# Substitutions in a minibinder against a YaaA family protein

Target, a YaaA family protein from Campylobacterota: MKILLAPSETKISGGEAPFRLDTLFFPELLPYRTKLLHSYTNILQKGDMQVLSKMFGLKKEADIRSHIRDIVHEPAMKAIERYTGVAFDHLSYTALDTKAQKYIDEHVILNSNLFGYLRADDLIPEYRLKQGEPVGEIRVEKFYHEHGAAEMEKYLSNEEILDLRAGFYDKFYKPAKPYTTLKFIKEGKVVSHWAKAYRGIVLKEIAKRGVESIDDFMKLPIQGLAIQEIQTKKNKTEIIYSIEA

Starting binder: DRRLERRLRRLIRLARVFDRQLARLRSTDDGGGPGSSEARRIARWYAGALEANVALVLRQVRDRDRDRDRDRDR

All structures and binding effects here are computed, not measured.

## 1. R10K/A52R

What happens when binder Arg10 (helix 1) becomes lysine and Ala52 (helix 2) becomes arginine?

Result: Predicted affinity falls sharply. In the parent sequence, Arg10 forms a salt bridge with target Glu244, and Ala52 rests against target Lys219. Arginine may crowd or repel that lysine, but the mutant cannot be placed reliably, and either substitution could be responsible.

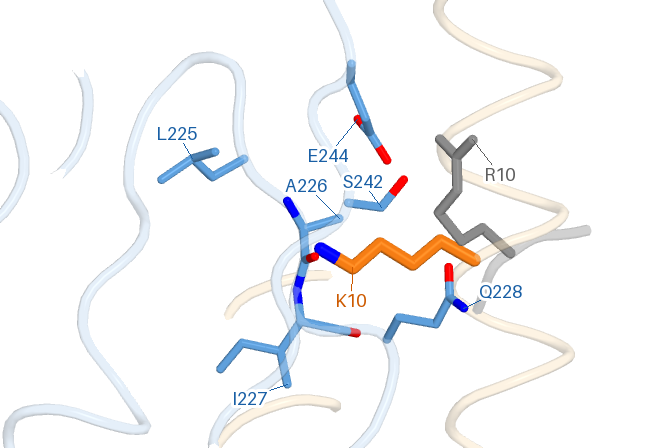
R10K overlaid on the parent pose near target Gln228 and Glu244, with the old side chain gray, the new orange and target residues blue. Dashes in these pictures mark polar contacts in a single prediction; the text follows the consensus of the predictions, so the two can differ.

## 2. R44M/A52E

How does helix 2 respond to losing a positive charge and gaining a negative one?

Result: The mutant is predicted to bind far worse. Methionine cannot keep binder Arg44's salt bridge to target Asp215. Glutamate might complement target Lys219, yet no dependable complex emerges.

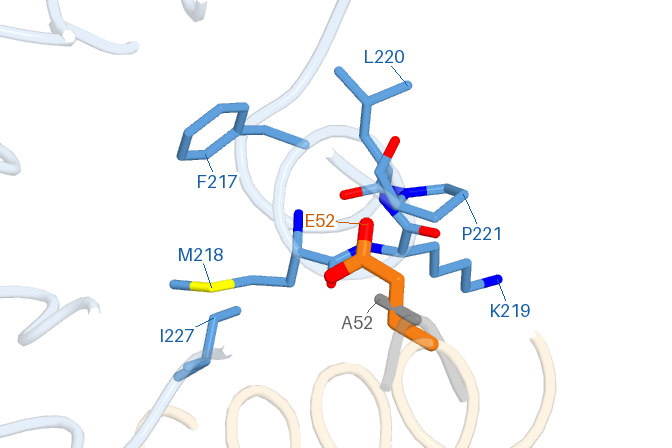
A52E overlaid on the parent pose near target Met218, Lys219 and Pro221.

## 3. Q21L/Y46F

What follows from removing a polar group from each helix?

Result: Predicted affinity is much lower, and the pose is uncertain. Binder Gln21 has no lasting target contact, whereas Tyr46 lies against target Ile230 and hydrogen-bonds to its backbone. The hydroxyl missing from phenylalanine is the likelier cause.

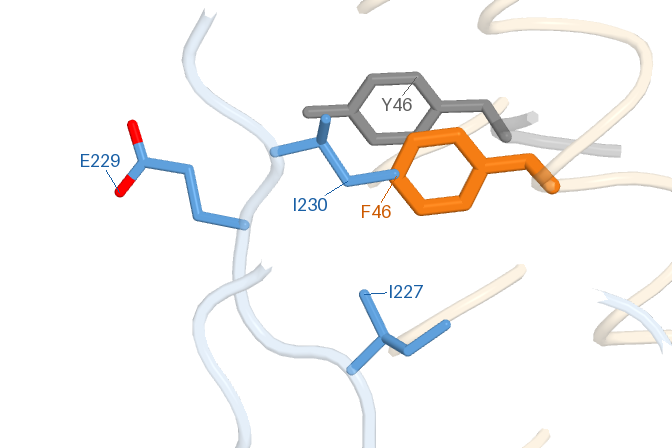
Y46F beside target Ile227, Glu229 and Ile230.

## 4. A49V/L56Y

What does enlarging two hydrophobic side chains on helix 2 do?

Result: This is predicted to impair binding severely. Binder Ala49 sits against target Ile227, and Leu56 against target Pro221 and Ile222. Extra bulk may spoil a close fit, though no trustworthy pose confirms this.

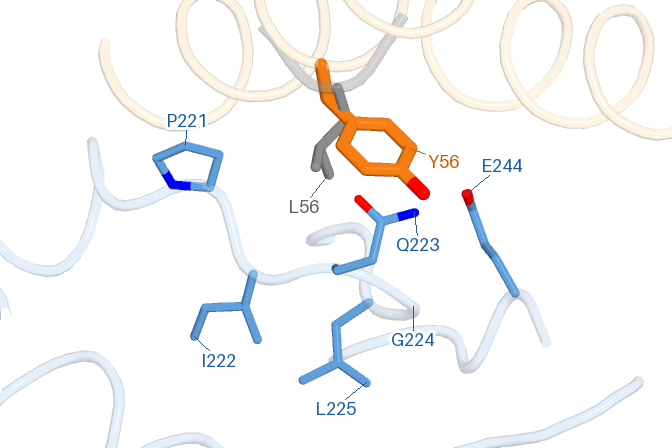
L56Y overlaid on the parent pose near target Pro221, Ile222 and Gln223.

## 5. E38R/A52E

How does A52E fare alongside a charge reversal earlier in helix 2?

Result: Predicted affinity falls steeply, with no clear placement. Binder Glu38 only grazes target Thr232 and Arg44 is retained, so suspicion shifts toward replacing the small Ala52.

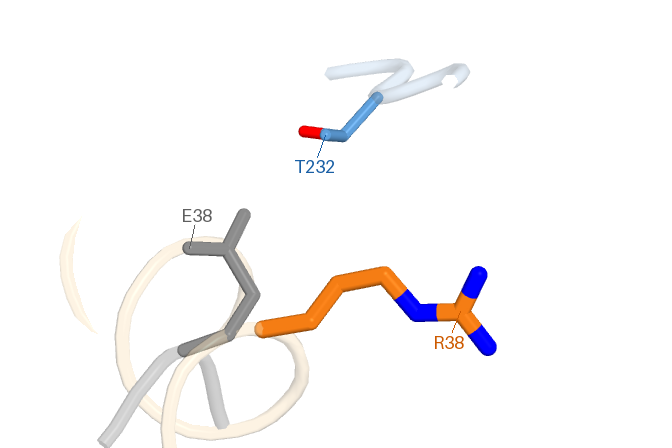
E38R overlaid on the parent pose near target Thr232.

## 6. R3G/L56F

What if glycine enters helix 1 and binder Leu56 becomes phenylalanine?

Result: The mutant is predicted to bind worse, and its contacts are unresolved. Binder Arg3 only brushes target Glu244, but glycine may loosen the helix. Alternatively, an aromatic ring may fit poorly beside target Pro221, as in mutant 4.

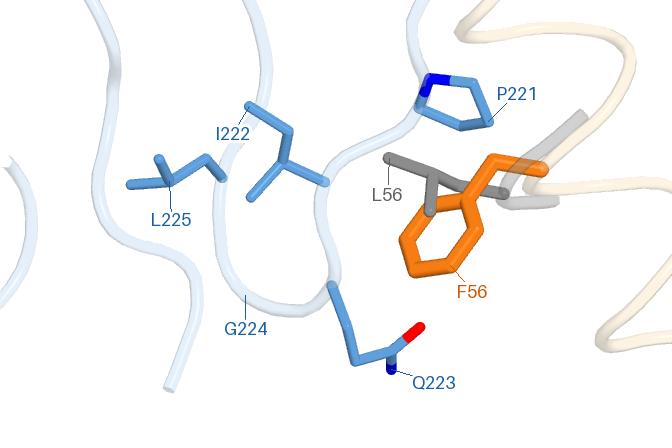
L56F overlaid on the parent pose near target Pro221 and Ile222.

## 7. Y46I/A49I

How do two isoleucines suit the middle of helix 2?

Result: They are predicted to be very harmful, leaving no credible pose. Ile46 lacks the hydroxyl for bonding to target Ile230, and Ile49, branched like the earlier valine, may crowd target Ile227.

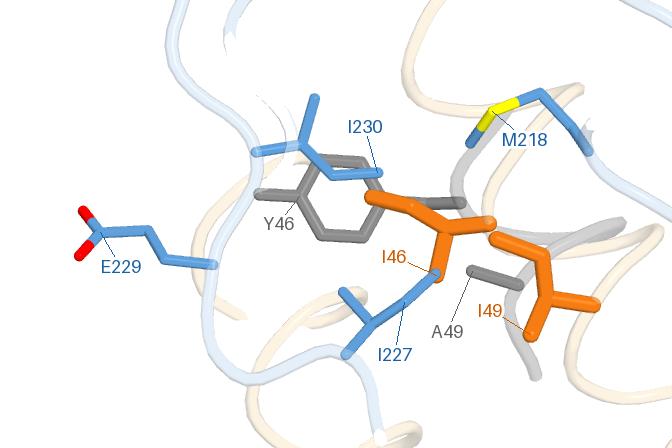
Y46I/A49I beside target Met218, Ile227, Glu229 and Ile230.

## 8. N53L/A55S

What if binder Asn53 turns nonpolar and Ala55 turns polar?

Result: Predicted affinity is far lower, and the placement is unclear. Leucine cannot reproduce Asn53's hydrogen bond to the backbone of target Ile227. Serine may also suit the nonpolar ring of target Pro221 less well than alanine.

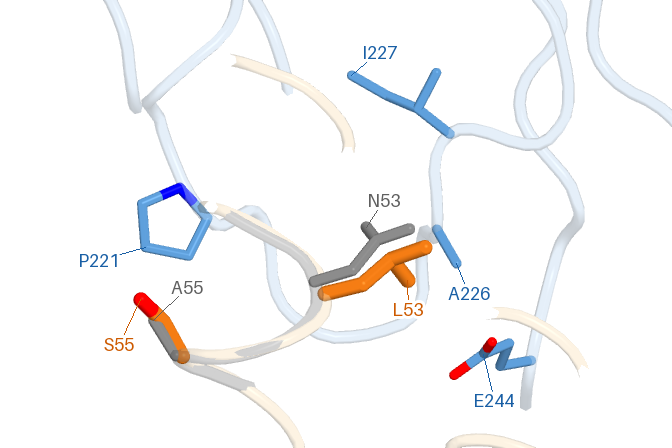
N53L/A55S overlaid on the parent pose near target Pro221, Ala226 and Ile227.

## 9. L14K/A52D

What comes of adding a charge to each helix?

Result: The mutant is predicted to bind much worse, with no settled pose. Binder Leu14 lightly touches target Ile227 through Glu229, so lysine could matter. Still, arginine, glutamate and aspartate at binder position 52 all accompany large losses, suggesting limited room whatever the charge.

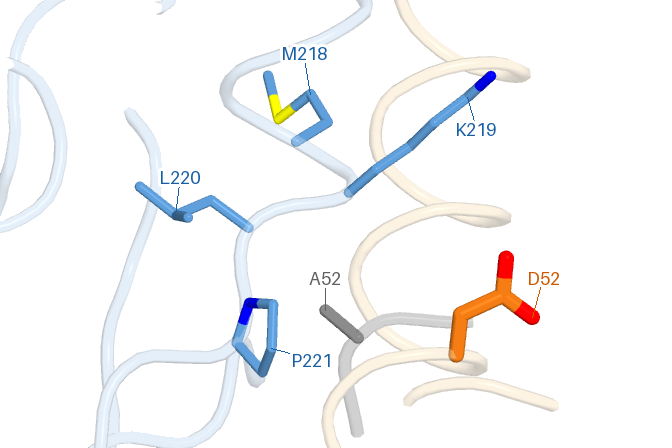
A52D overlaid on the parent pose near target Lys219 and Pro221.

## 10. I42L/A55V

How do two aliphatic exchanges on helix 2 affect binding?

Result: Predicted affinity rises, and this mutant becomes the parent sequence. Binder Leu42, like isoleucine, skims target Thr232. Val55 keeps the contact with target Pro221 and may cover its ring more fully, although neither substitution is tested alone. Elsewhere, binder Arg10 stops packing against target Glu244, and binder Arg59 nears the like-charged target Arg209.

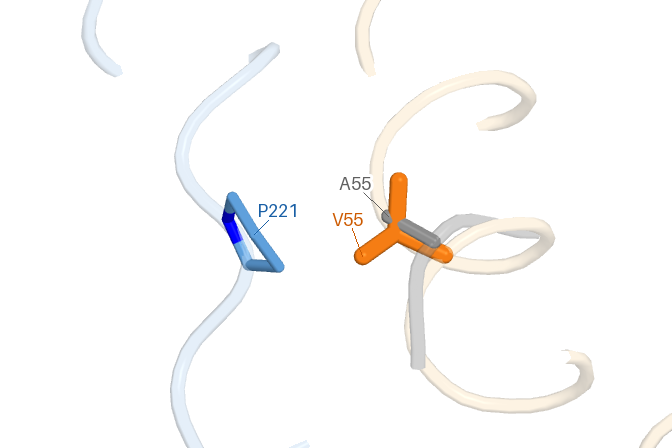
A55V beside target Pro221.

## 11. Y46L/N53H

What if leucine and histidine replace binder Tyr46 and Asn53?

Result: The pair is predicted to impair binding greatly. Leu46 still touches target Ile230 and His53 meets target Pro221, but both backbone hydrogen bonds disappear. The binder shifts, bringing its Leu14 and Val17 against target Ile227; this packing apparently cannot compensate.

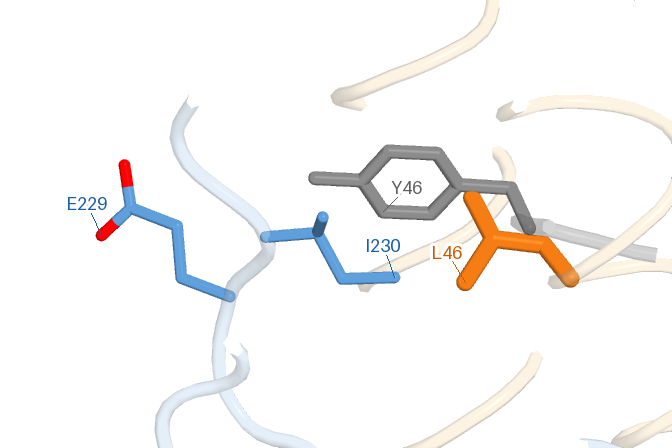
Y46L beside target Glu229 and Ile230.

## 12. R10K/R59K

What happens when two binder arginines become lysines, preserving charge?

Result: Predicted affinity falls substantially. Lys10 loses arginine's contacts with target Ala226, Gln228 and Glu244, while Lys59 leaves target Pro221 and scarcely reaches Gln223. Binder Arg7 and Arg44 also lose their salt bridges, though others form. Arginine's reach and hydrogen bonding may matter beyond its charge.

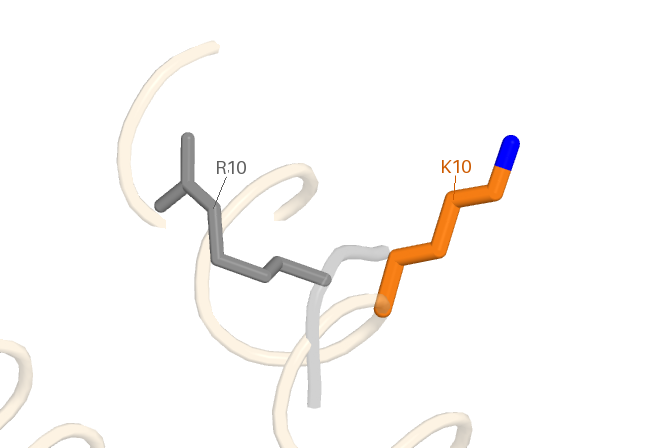
R10K with the parent overlaid on the mutant's pose and no target residue near enough to draw.

## 13. W45F/A52I

How does shrinking binder Trp45 combine with enlarging Ala52?

Result: Predicted affinity is much lower, with no reliable pose. Trp45 covers target Ile214, Met218 and Ile230 and donates a hydrogen bond to Asp215, which phenylalanine cannot do. Ile52 may also overfill the space beside target Lys219 and Pro221.

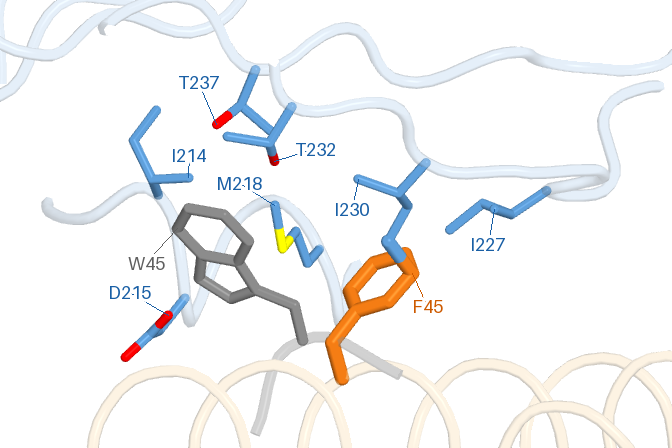
W45F among target Ile214, Asp215, Met218 and Ile230.

## 14. R3E/W45M

What if binder Arg3 reverses charge and Trp45 becomes methionine?

Result: The mutant is predicted to bind better and becomes the parent sequence. Met45 gives up target Ile214 and Asp215, keeps Met218, Ile230 and Thr237, and reaches Ile239. Glu3 trades a hydrogen bond to the backbone of target Glu244 for a like-charge encounter. Flexible methionine therefore seems the likelier contributor, and tryptophan's hydrogen bond appears dispensable. Binder Arg41 also gains a hydrogen bond to target Thr237.

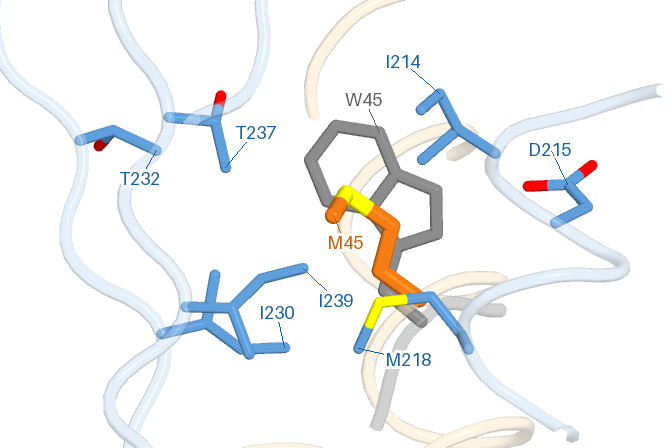
W45M among target Met218, Ile230, Thr237 and Ile239.

## 15. L11A/R41H

What follows from trimming binder Leu11 and replacing Arg41 with histidine?

Result: This is predicted to be strongly harmful. His41 loses the hydrogen bond to target Thr237 and only brushes Asp215. Binder position 11 has no steady target contact, yet nearby Arg7 and Arg10 lose bonds to target Glu244 and Gln228, respectively.

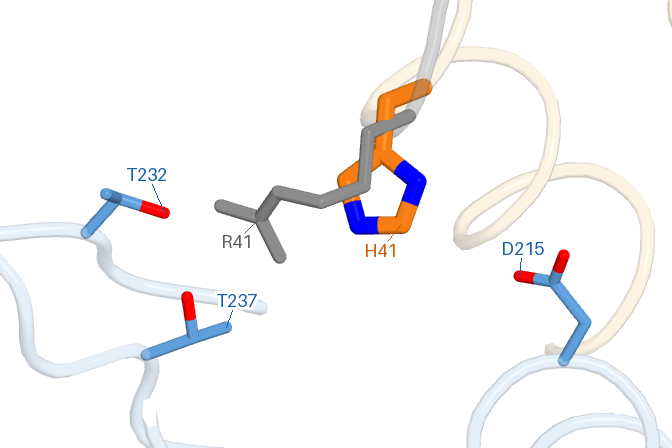
R41H near target Asp215, Thr232 and Thr237.

## 16. L11A/S27A

How does L11A fare with another alanine in helix 1?

Result: Predicted affinity is lower. Neither position steadily touches the target before or after, so contacts do not explain this. Leu11 may support the binder's own fold.

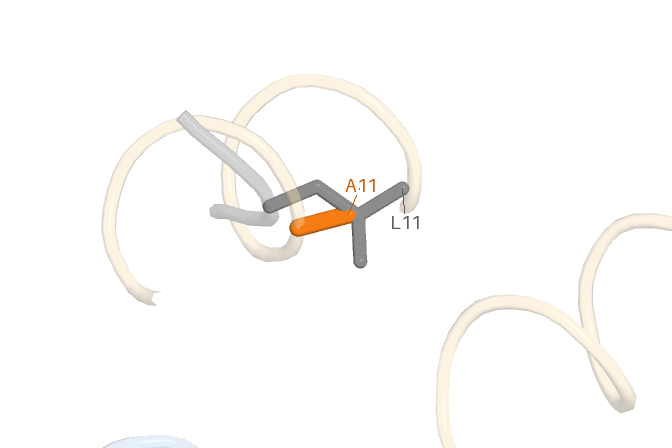
L11A, with no target residue near enough to draw.

## 17. V17R/T28I

What if helix 1 gains an arginine and the following loop an isoleucine?

Result: Predicted affinity is higher, and both substitutions are kept. Unlike valine, binder Arg17 reaches target Glu229 and forms a salt bridge, plausibly explaining the gain, since position 28 still lacks steady contact. Binder Tyr46 adds a hydrogen bond to target Glu229, and binder Arg13 one to the backbone of target Gln228.

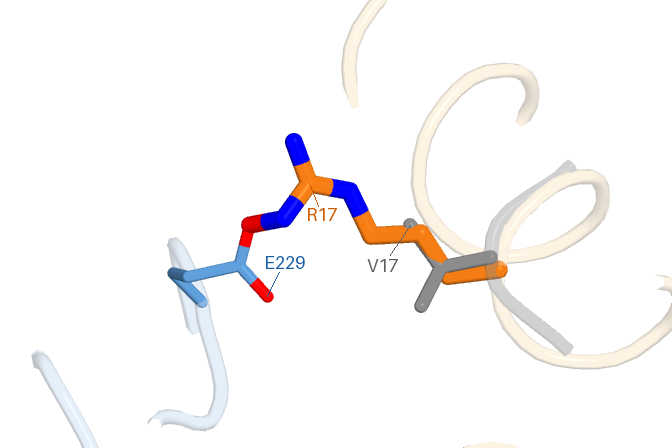
V17R beside target Glu229.

## What the predictions favor

The best design overall: DRELERRLRRLIRLARRFDRQLARLRSIDDGGGPGSSEARRLARMYAGALEANVVLVLRQVRDRDRDRDRDRDR

It carries R3E/V17R/T28I/I42L/W45M/A55V and is predicted to bind far better than the starting binder.

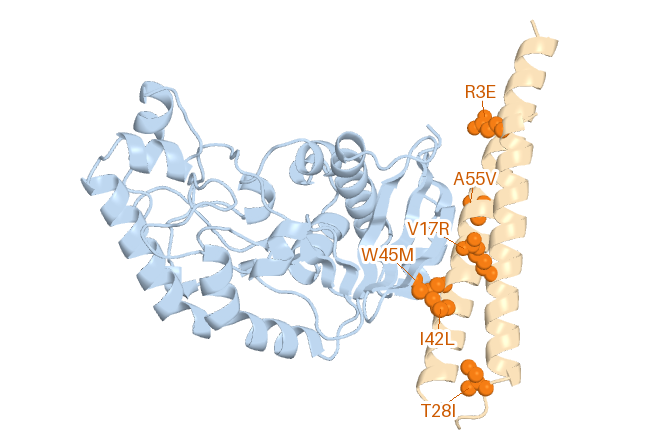
The final complex, with the target pale blue, the binder pale orange and substituted side chains as orange spheres.

On binder helix 2, the predictions favor side chains that hydrogen-bond to the target's strand backbone: Tyr46 to Ile230 and Asn53 to Ile227. Around them, they favor flexible Met45 in the target's hydrophobic patch, small alanines at 49 and 52, and aliphatic Val55 and Leu56 against target Pro221.

Arginines suit the polar surroundings: binder Arg7 and Arg10 pair with target Glu244, Arg17 with target Glu229, Arg44 with target Asp215, and Arg41 with target Thr237.

Because substitutions come in pairs, these preferences remain inferences. The predictions argue against removing the backbone hydrogen bonds, enlarging binder positions 49 or 52, putting aromatics at 56, trimming Leu11, or shortening those arginines.